The target is a RelE/ParE family toxin from a type II toxin-antitoxin system of the Rhizobium/Agrobacterium group. The site spans helices, strands and loops, with charged side chains set among hydrophobic ones, and the binder is a 116-residue nanobody.

Target sequence: MPAKLFWTPKARVDVKSIYIKMREEQPRSSDRYFANIRRKVELLIEHPRLGERHPEVFRTARMLVEAPYVILYEIRPDTDDGPIDTVEIVRVVDGRRDLSALYKT

Starting nanobody: QVQLQESGGGLVQAGGSLRLSCVASGRTSSVSLMVWFRQAPGKERKFVAAITSGGTSYAESVKGRFTISRDNAKNTVHLQMNSLKPEDTAVYYCHSESYSAFRSYWGKGTQVTVSS

Predicted starting complex, target first:
């Protein structure tokens, strides 16, 4: 059965911020970038383990790349095998500018 | 950087087989996700198969007919396509991601044509 897809409030803000910025800076390309991010995220419904584990970001993190953005997400249950109930998009951030803030200690 | 080059496409009769290859070159040590997509004329690119360190995934339309595999020594990913159908006709693209460079890479594609 396909997994249920959820977005955290912060991930929803992330995507809105990306969209607004792209419409200001590259209006001809903005819809394509947004569609590419959404399309990549939608793959997770049927392929929730597509992103590799990245525990250096946070313990349960999985990551996909839609350059220059990274899509950070979790699956539940957090397992390597078996059915997955939910996929939750935790953050969508610029990998070079924003990701280091997520590591910050 | 990483460059991807597909090969192995061609014309084949329905029911036949083809084996696609995607050779990665450059800084391939940071590449773990390898994905095949395909695009029929006038259609959006669609997911076909993926291989990661954690295993393989397939689109439902190809499950049981296509097999993705990886030869890490040669930085090559293969797509074995069996029991081909006319609806498998498309340009097949290799895709990868670098998590250390935050980059996505695409090959130029290889044409697969399945005649009835």
């Amino acid at each position: 059965m396909p997994a249920k897809l959820f977005w955290t409030p912060k991930a929803r803000v992330d995507v809105k911020s990306i969209y607004i910025k792209m419409r200001e800076e590259q209006p001809r390309s903005s819809d394509r970038y947004f569609a590419n991010i959404r399309r990549k995220v939608e793959l997770l419904i049927e392929h929730p383990r597509l992103g590799e584990r990245h525990p250096e970001v946070f313990r349960t993190a999985r990551m996909l790349v839609e350059a220059p953005y990274v899509i950070l997400y979790e699956i539940r249950p957090d397992t390597d095998d078996g059915p997955i109930d939910t996929v939750e998009i935790v953050r969508v951030v610029d990998g070079r500018r924003d990701l280091s803030a997520l590591y910050k200690t | 950087q990483v460059q991807l080059q597909e090969s192995g496409g061609g014309l084949v009769q329905a029911g036949g087989s083809l084996r696609l290859s995607c050779v990665a070159s450059g800084r391939t040590s940071s590449v773990s996700l390898m994905v095949w997509f395909r695009q029929a004329p006038g259609k959006e690119r669609k997911f076909v198969a993926a291989i990661t360190s954690g295993g393989t995934s397939y689109a439902e339309s190809v499950k049981g007919r296509f097999t993705i595999s990886r030869d890490n020594a040669k930085n090559t990913v293969h797509l074995q396509m069996n029991s081909l159908k006319p609806e498998d006709t498309a340009v097949y693209y290799c895709h990868s991601e670098s998590y250390s460079a935050f980059r996505s890479y695409w090959g130029k594609g290889t044409q697969v044509t399945v005649s009835s």

All structures and binding outcomes here are computed predictions, and none has been tested by experiment. Numbering is sequential along each chain, not by an antibody scheme. Changes are always in the nanobody, and each variant is compared with the parent sequence, the best design up to that point.

Problem. Leu33 in CDR1 rests on target Leu50, Thr52 in CDR2 grazes target Leu50 and Glu52, and Ser104 in CDR3 hydrogen-bonds to the backbone of target Val65. What does Leu33Trp/Thr52Ser/Ser104Arg do?

Solution. Predicted affinity decreases sharply, and the starting design remains the parent. No reliable complex emerges. Tryptophan may be too bulky, or arginine may be repelled by target Lys40, but neither effect is isolated.

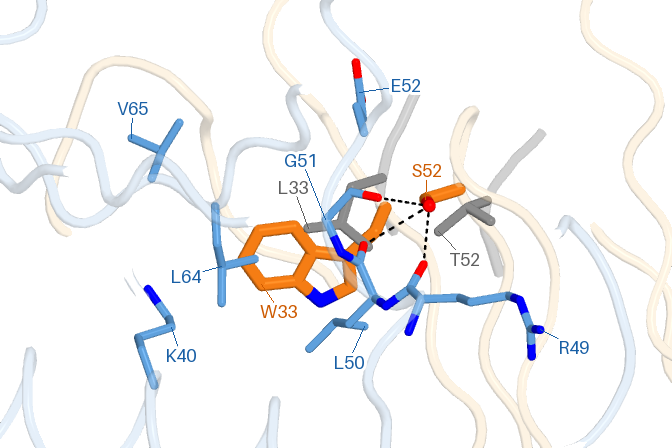
Leu33Trp/Thr52Ser near target Leu50 and Glu52, with old side chains gray, new ones orange and target residues blue. Only one of the repeated predictions is pictured each time, with dashes for its possible hydrogen bonds; the text goes by what most predictions agree on, which may be fewer bonds.

Problem. In CDR3, Phe102 lies against target Val70, Gly95, Arg96 and Leu99, while Ser104 bonds to the backbone of target Val65. How does Phe102Val/Ser104Pro fare?

Solution. This variant is expected to be a much weaker binder and is dropped. Its placement on the toxin is uncertain. Valine offers less packing surface, while proline removes a hydroxyl and restricts the backbone, possibly distorting the loop.

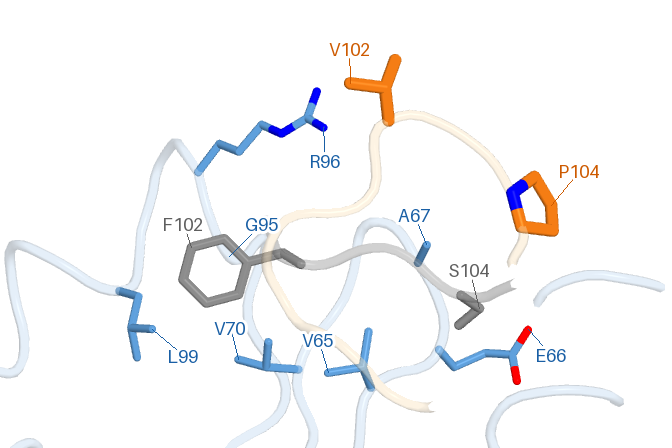
Phe102Val/Ser104Pro laid onto the parent's pose, near target Val65, Val70 and Arg96.

Problem. Thr52 skims target Leu50 and Glu52, Arg103 in CDR3 sits near the likewise positive target Arg96, and Ser104 bonds to the target's Val65 backbone. What follows from Thr52Asn/Arg103Ser/Ser104Glu?

Solution. Predicted affinity increases greatly, and this becomes the parent sequence. Asn52 hydrogen-bonds to the backbone of target Arg49 and Leu50 and leans on target Glu52. Ser103 makes little contact but removes a likely repulsion. Glu104 forms a salt bridge with target Lys40, packs against target Glu66 and Ala67, and bonds to the latter's backbone. Any of these gains may help offset placing an acid near target Glu66.

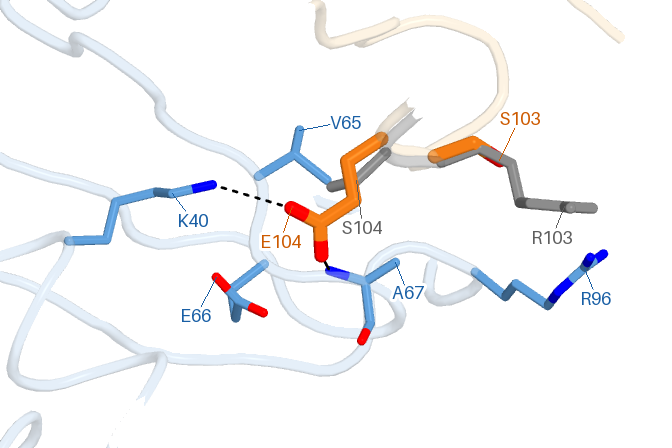
Arg103Ser/Ser104Glu with target Lys40, Glu66, Ala67 and Arg96.

Problem. Leu33 contacts target Leu50, Tyr99 in CDR3 covers target His54 and Met63, and Glu104 engages target Lys40, Glu66 and Ala67. How does Leu33Asn/Tyr99Phe/Glu104Asp compare?

Solution. A weaker binder is expected, so the parent stays. Phe99 adds contact with target Leu99, but Asn33 only brushes the toxin. Asp104 keeps the salt bridge while losing the packing and backbone bond, suggesting that glutamate's reach matters alongside its charge.

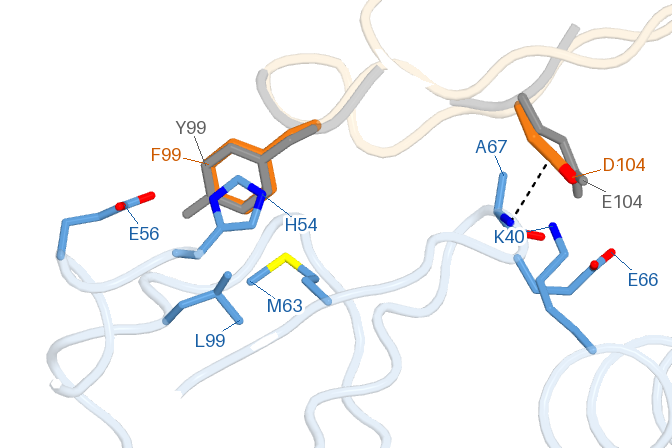
Tyr99Phe/Glu104Asp with target Lys40, His54, Met63 and Ala67.

Problem. Ser32 in CDR1 hydrogen-bonds to target Glu52, and Tyr99 rests on target His54 and Met63. What is the effect of Ser32Phe/Tyr99Leu?

Solution. Predicted affinity decreases, and neither change is kept. Phe32 lies against target Glu52, and the new leucine reaches target His54, Met63 and Val70. Trading a hydrogen bond for a nonpolar ring beside a carboxylate may cost more than the added packing returns.

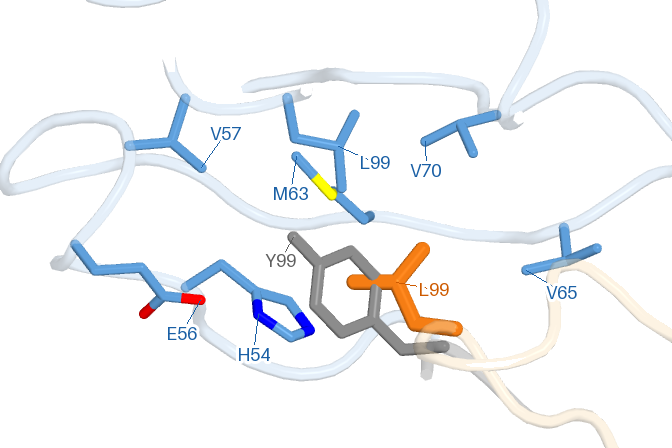
Tyr99Leu among target His54, Met63 and Val70.

Problem. Within CDR3, Ser98 grazes target Val65, Ser100 has no lasting partner, and Phe102 covers target Val70, Gly95, Arg96 and Leu99. What happens with Ser98Asp/Ser100Arg/Phe102Ala?

Solution. Predicted affinity is about unchanged, and the parent is retained. The new charged residues gain no partners, and Ala102 touches only target Gly95. Elsewhere, nanobody Ser32 gains packing against target Glu52, while nanobody His95 loses its hydrogen bond to target Lys40. The contacts do not explain why losing the ring is tolerated.

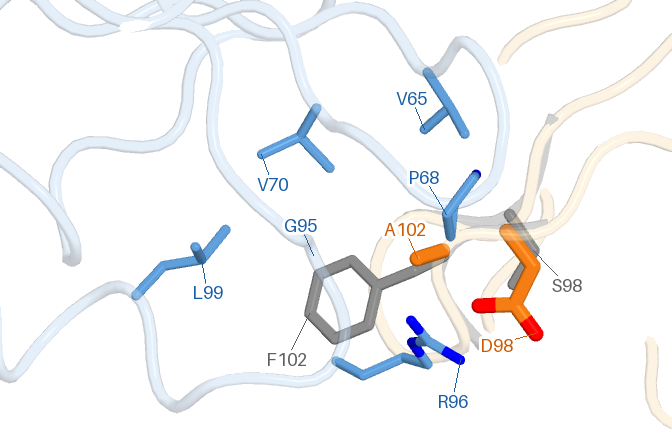
Ser98Asp/Phe102Ala near target Val65, Val70 and Gly95.

Problem. Met34 in CDR1 makes no consistent contact with the toxin, and Tyr99 sits on target His54 and Met63. Where does Met34Tyr/Tyr99His lead?

Solution. The variant is expected to be a stronger binder, and both changes enter the parent sequence. His99 keeps the packing, extends it to target Val65 and hydrogen-bonds to target His54. Nanobody Phe102 also reaches target Tyr103. A compact polar ring plausibly suits this partly polar surface, although Tyr34, still without a partner, could contribute indirectly.

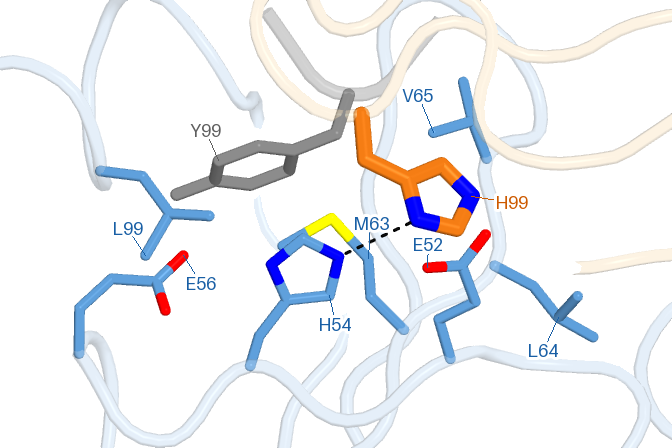
Tyr99His beside target His54, Met63 and Val65.

Problem. Leu33 touches target Leu50. Glu97 in CDR3 forms a salt bridge with target Lys40, lies against target Leu64 and Val65, and bonds to the latter's backbone. What does Leu33Met/Glu97Arg do?

Solution. Predicted affinity decreases steeply, leaving the parent in place. The complex cannot be modelled with confidence. The likeliest cause is the charge reversal, which would face target Lys40 with another positive group.

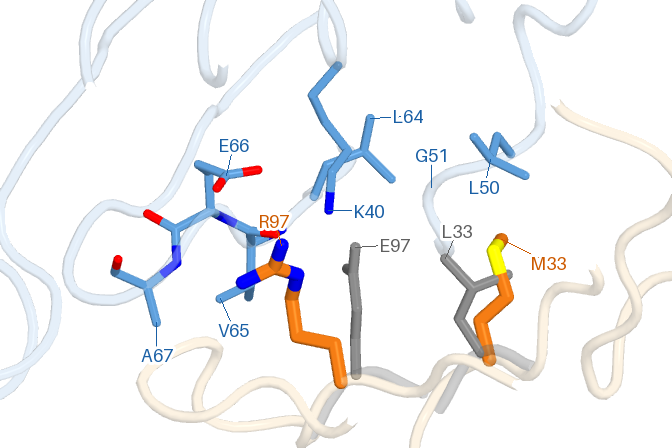
Leu33Met/Glu97Arg laid onto the parent's pose, near target Lys40, Leu50 and Val65.

Problem. Asn52 bonds to the backbone of target Arg49 and Leu50, and His99 bonds to target His54. How does Asn52Lys/His99Val fare?

Solution. It is expected to be a far weaker binder and is set aside. Lys52 lies along target Leu50, Gly51 and Glu52 but bonds only to target Arg49. Val99 preserves histidine's packing without its hydrogen bond. Nanobody Glu97 and Phe102 also lose touch with target Leu64 and Tyr103, respectively. Packing seems a poor substitute for the lost polar bonds.

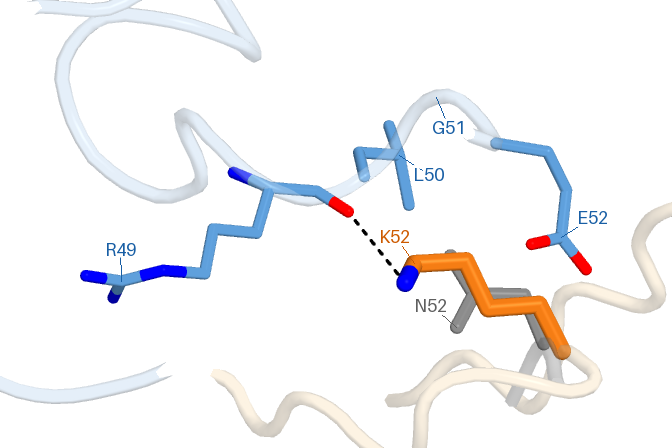
Asn52Lys along target Arg49, Leu50, Gly51 and Glu52.

Problem. Leu33 leans on target Leu50, and Ser57 in CDR2 on target His47. What comes of Leu33Met/Ser57Ala?

Solution. Predicted affinity decreases, so the parent stands. Both new residues keep those partners, leaving no clear local explanation. Farther away, nanobody Glu97 loses target Leu64, and nanobody Phe102 exchanges target Tyr103 for Met63, which may reflect a shift in how the binder sits.

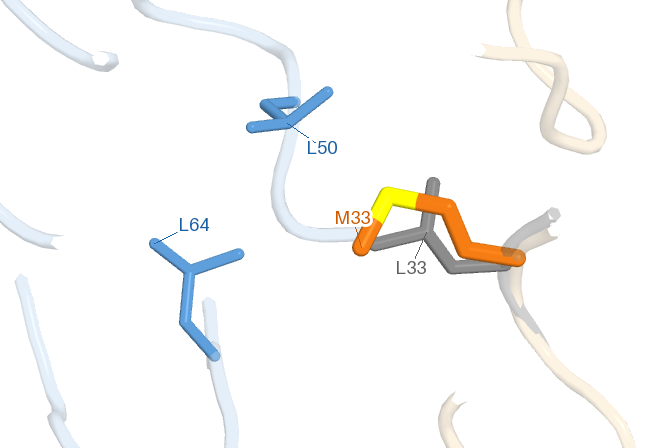
Leu33Met beside target Leu50 and Leu64.

Problem. Tyr58 in CDR2 brushes target His47, and Ser103 lightly touches target Val65, Ala67 and Arg96. How does Tyr58Trp/Ser103Pro compare?

Solution. A much weaker binder is expected, and the variant is discarded. Trp58 remains peripheral, and Pro103 has no stable contact. Nanobody His95 loses its bond to target Lys40, Leu33 leaves target Leu50, and the bond from His99 to target His54 gives way to one involving backbone. Proline may reshape CDR3, a reading supported by new contacts from Phe102 to target Pro68 and from Glu104 to target Val65.

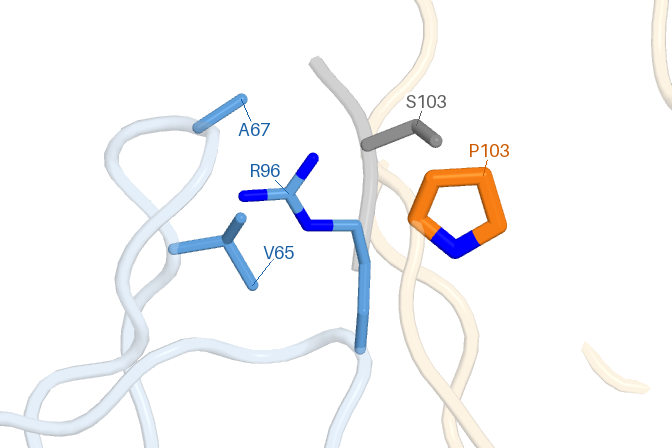
Ser103Pro near target Val65, Ala67 and Arg96.

Problem. Ser32 now only grazes target Glu52, while Phe102 meets target Val70, Gly95, Arg96, Leu99 and Tyr103. What is the effect of Ser32Asn/Phe102Leu?

Solution. Predicted affinity holds roughly level, and the parent is kept. Asn32 hydrogen-bonds to and packs against target Glu52. Leu102 retains target Val70, Gly95 and Leu99. Leucine may cover enough of this patch, or the gain at position 32 may balance a loss.

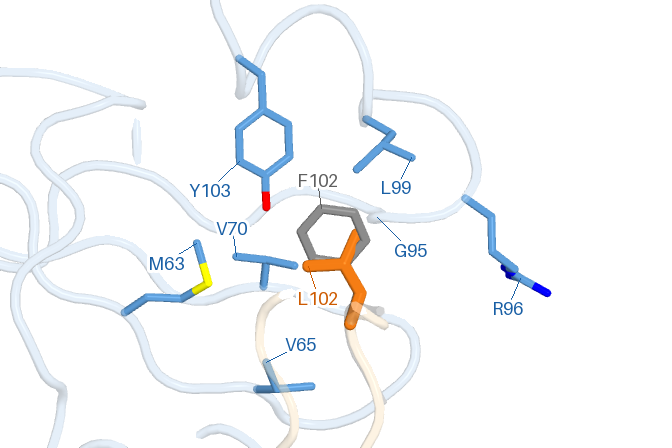
Phe102Leu among target Val70, Gly95, Leu99 and Tyr103.

Problem. Thr28 in CDR1 has no regular partner, Glu97 engages target Lys40, Leu64 and Val65, and His99 bonds to target His54. What happens with Thr28Val/Glu97Leu/His99Phe?

Solution. There is a large decrease in predicted affinity, so the parent stays. No dependable binding arrangement is found. Leucine and phenylalanine side chains cannot supply the salt bridge or hydrogen bonds, which probably undermines the grip of CDR3.

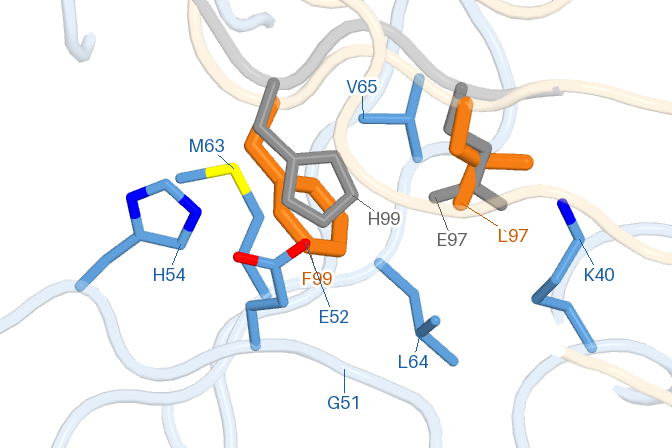
Glu97Leu/His99Phe laid onto the parent's pose, near target Lys40, His54 and Val65.

Problem. In CDR2, Ala50 just reaches target Leu50, and Asn52 bonds to the target loop's backbone while resting on target Glu52. What does Ala50Leu/Asn52Asp do?

Solution. The variant is expected to be a much weaker binder and is not kept. Its pose is too uncertain to assign contacts. Aspartate lacks asparagine's hydrogen-bond donor and would bring negative charge toward target Glu52, while the larger leucine may add crowding.

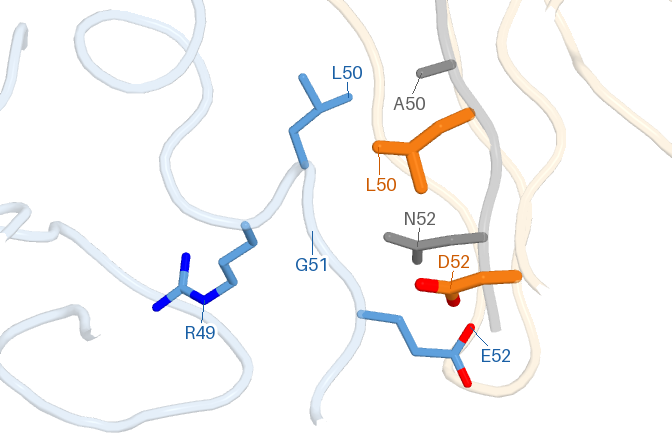
Ala50Leu/Asn52Asp with target Arg49, Leu50 and Glu52.

Problem. Ser32 skims target Glu52, Ser53 in CDR2 hydrogen-bonds to it, and Glu97 pairs with target Lys40. What follows from Ser32Arg/Ser53Tyr/Glu97Phe?

Solution. Predicted affinity decreases greatly, and the parent carries on. The nanobody finds no convincing position. Removing the acid at 97 again accompanies a large loss, though bulky residues near target Glu52 could share the blame.

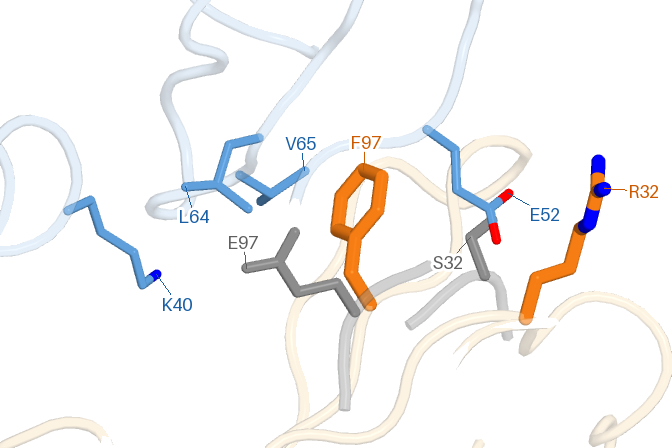
Ser32Arg/Glu97Phe with target Lys40, Glu52, Leu64 and Val65.

Problem. His99 bonds to target His54 and touches target Met63 and Val65, while Phe102 covers the patch around target Val70 and Leu99. How does His99Tyr/Phe102Thr fare?

Solution. This is expected to be a weaker binder and is dropped. Tyr99 keeps only packing with target His54 and Met63. Thr102 touches target Pro68 and bonds to the backbone of target Gly95, while nanobody Glu97 loses target Leu64. The result fits a preference for histidine at 99, but reduced hydrophobic coverage at 102 may also matter.

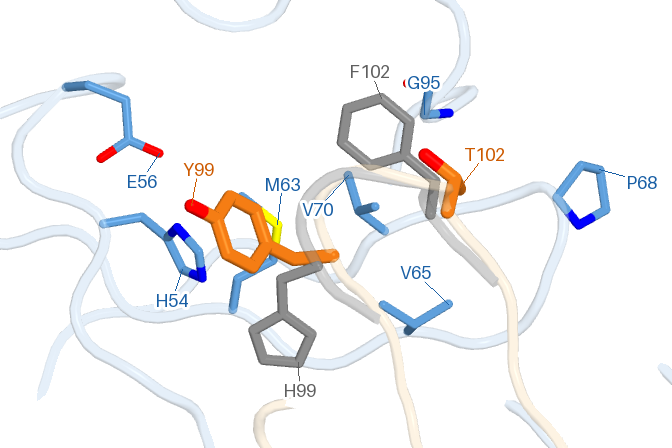
His99Tyr/Phe102Thr near target His54, Met63, Pro68 and Gly95.

Problem. In CDR2, Ser53 hydrogen-bonds to target Glu52, and Ala59 makes glancing contact with target His47. What comes of Ser53Thr/Ala59Val?

Solution. Predicted affinity stays about the same, so the parent is not replaced. Thr53 keeps the bond and adds packing and a backbone hydrogen bond with target Glu52, while Val59 stays marginal. Preserving the hydroxyl may be enough here.

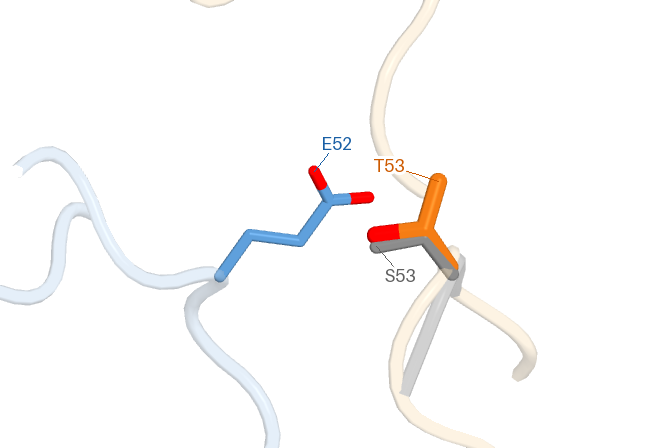
Ser53Thr beside target Glu52.

Problem. His99 bonds to target His54, Ala101 in CDR3 brushes target Arg96, and Phe102 meets target Val70, Gly95, Arg96, Leu99 and Tyr103. How does His99Phe/Ala101Arg/Phe102Val compare?

Solution. Predicted affinity decreases, and the changes are left behind. Phe99 extends its packing to target Val70 and Leu99 but lacks the hydrogen bond. Arg101 finds no lasting partner, Val102 touches only target Pro68 and Gly95, and nanobody Glu97 loses target Leu64. Broader packing at 99 apparently cannot make up for these losses.

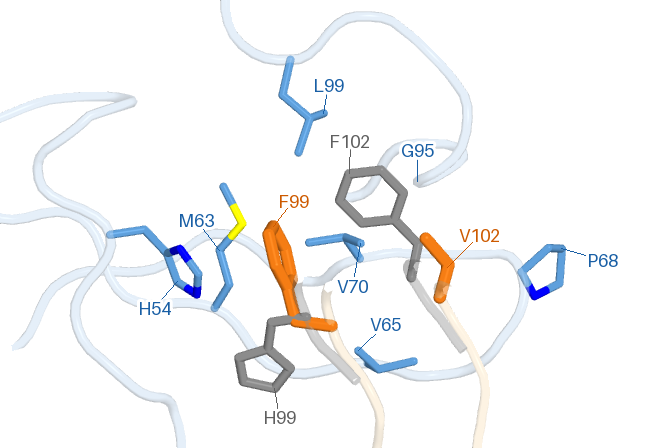
His99Phe/Phe102Val among target His54, Val70, Gly95 and Leu99.

The best design overall carries Met34Tyr/Thr52Asn/Tyr99His/Arg103Ser/Ser104Glu. Its interface is confidently modelled, and it is expected to be a much stronger binder than the starting nanobody.

Final sequence: QVQLQESGGGLVQAGGSLRLSCVASGRTSSVSLYVWFRQAPGKERKFVAAINSGGTSYAESVKGRFTISRDNAKNTVHLQMNSLKPEDTAVYYCHSESHSAFSEYWGKGTQVTVSS

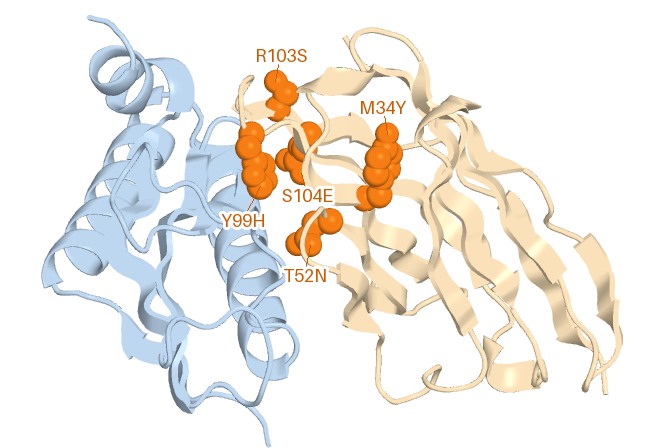
The whole final complex, with the target pale blue, the nanobody pale orange and side chains that differ from the start as orange spheres.

The predictions favor a binder that surrounds target Lys40 with Glu97, Glu104 and His95, the glutamates also reaching the target backbone at Val65 and Ala67. They favor a neutral amide at binder position 52 for the backbone of target Arg49 and Leu50, a small hydroxyl residue at 53 for target Glu52, and histidine at 99 for target His54. Since changes always came in groups, these individual preferences are inferences.

Around these polar contacts, binder Leu33 covers target Leu50 and binder Ser57 meets target His47, while the untested framework residues Phe37 and Phe47 rest on target Leu43. Phenylalanine or leucine at 102 fits the patch around target Val70 and Leu99, although alanine is tolerated in one combination. A small uncharged residue appears to suit binder position 103, near target Arg96.

The predictions argue against removing the acid at 97, putting either charge at 52, introducing proline at 103 or 104, and exchanging well-placed hydrogen bonds for hydrophobic bulk.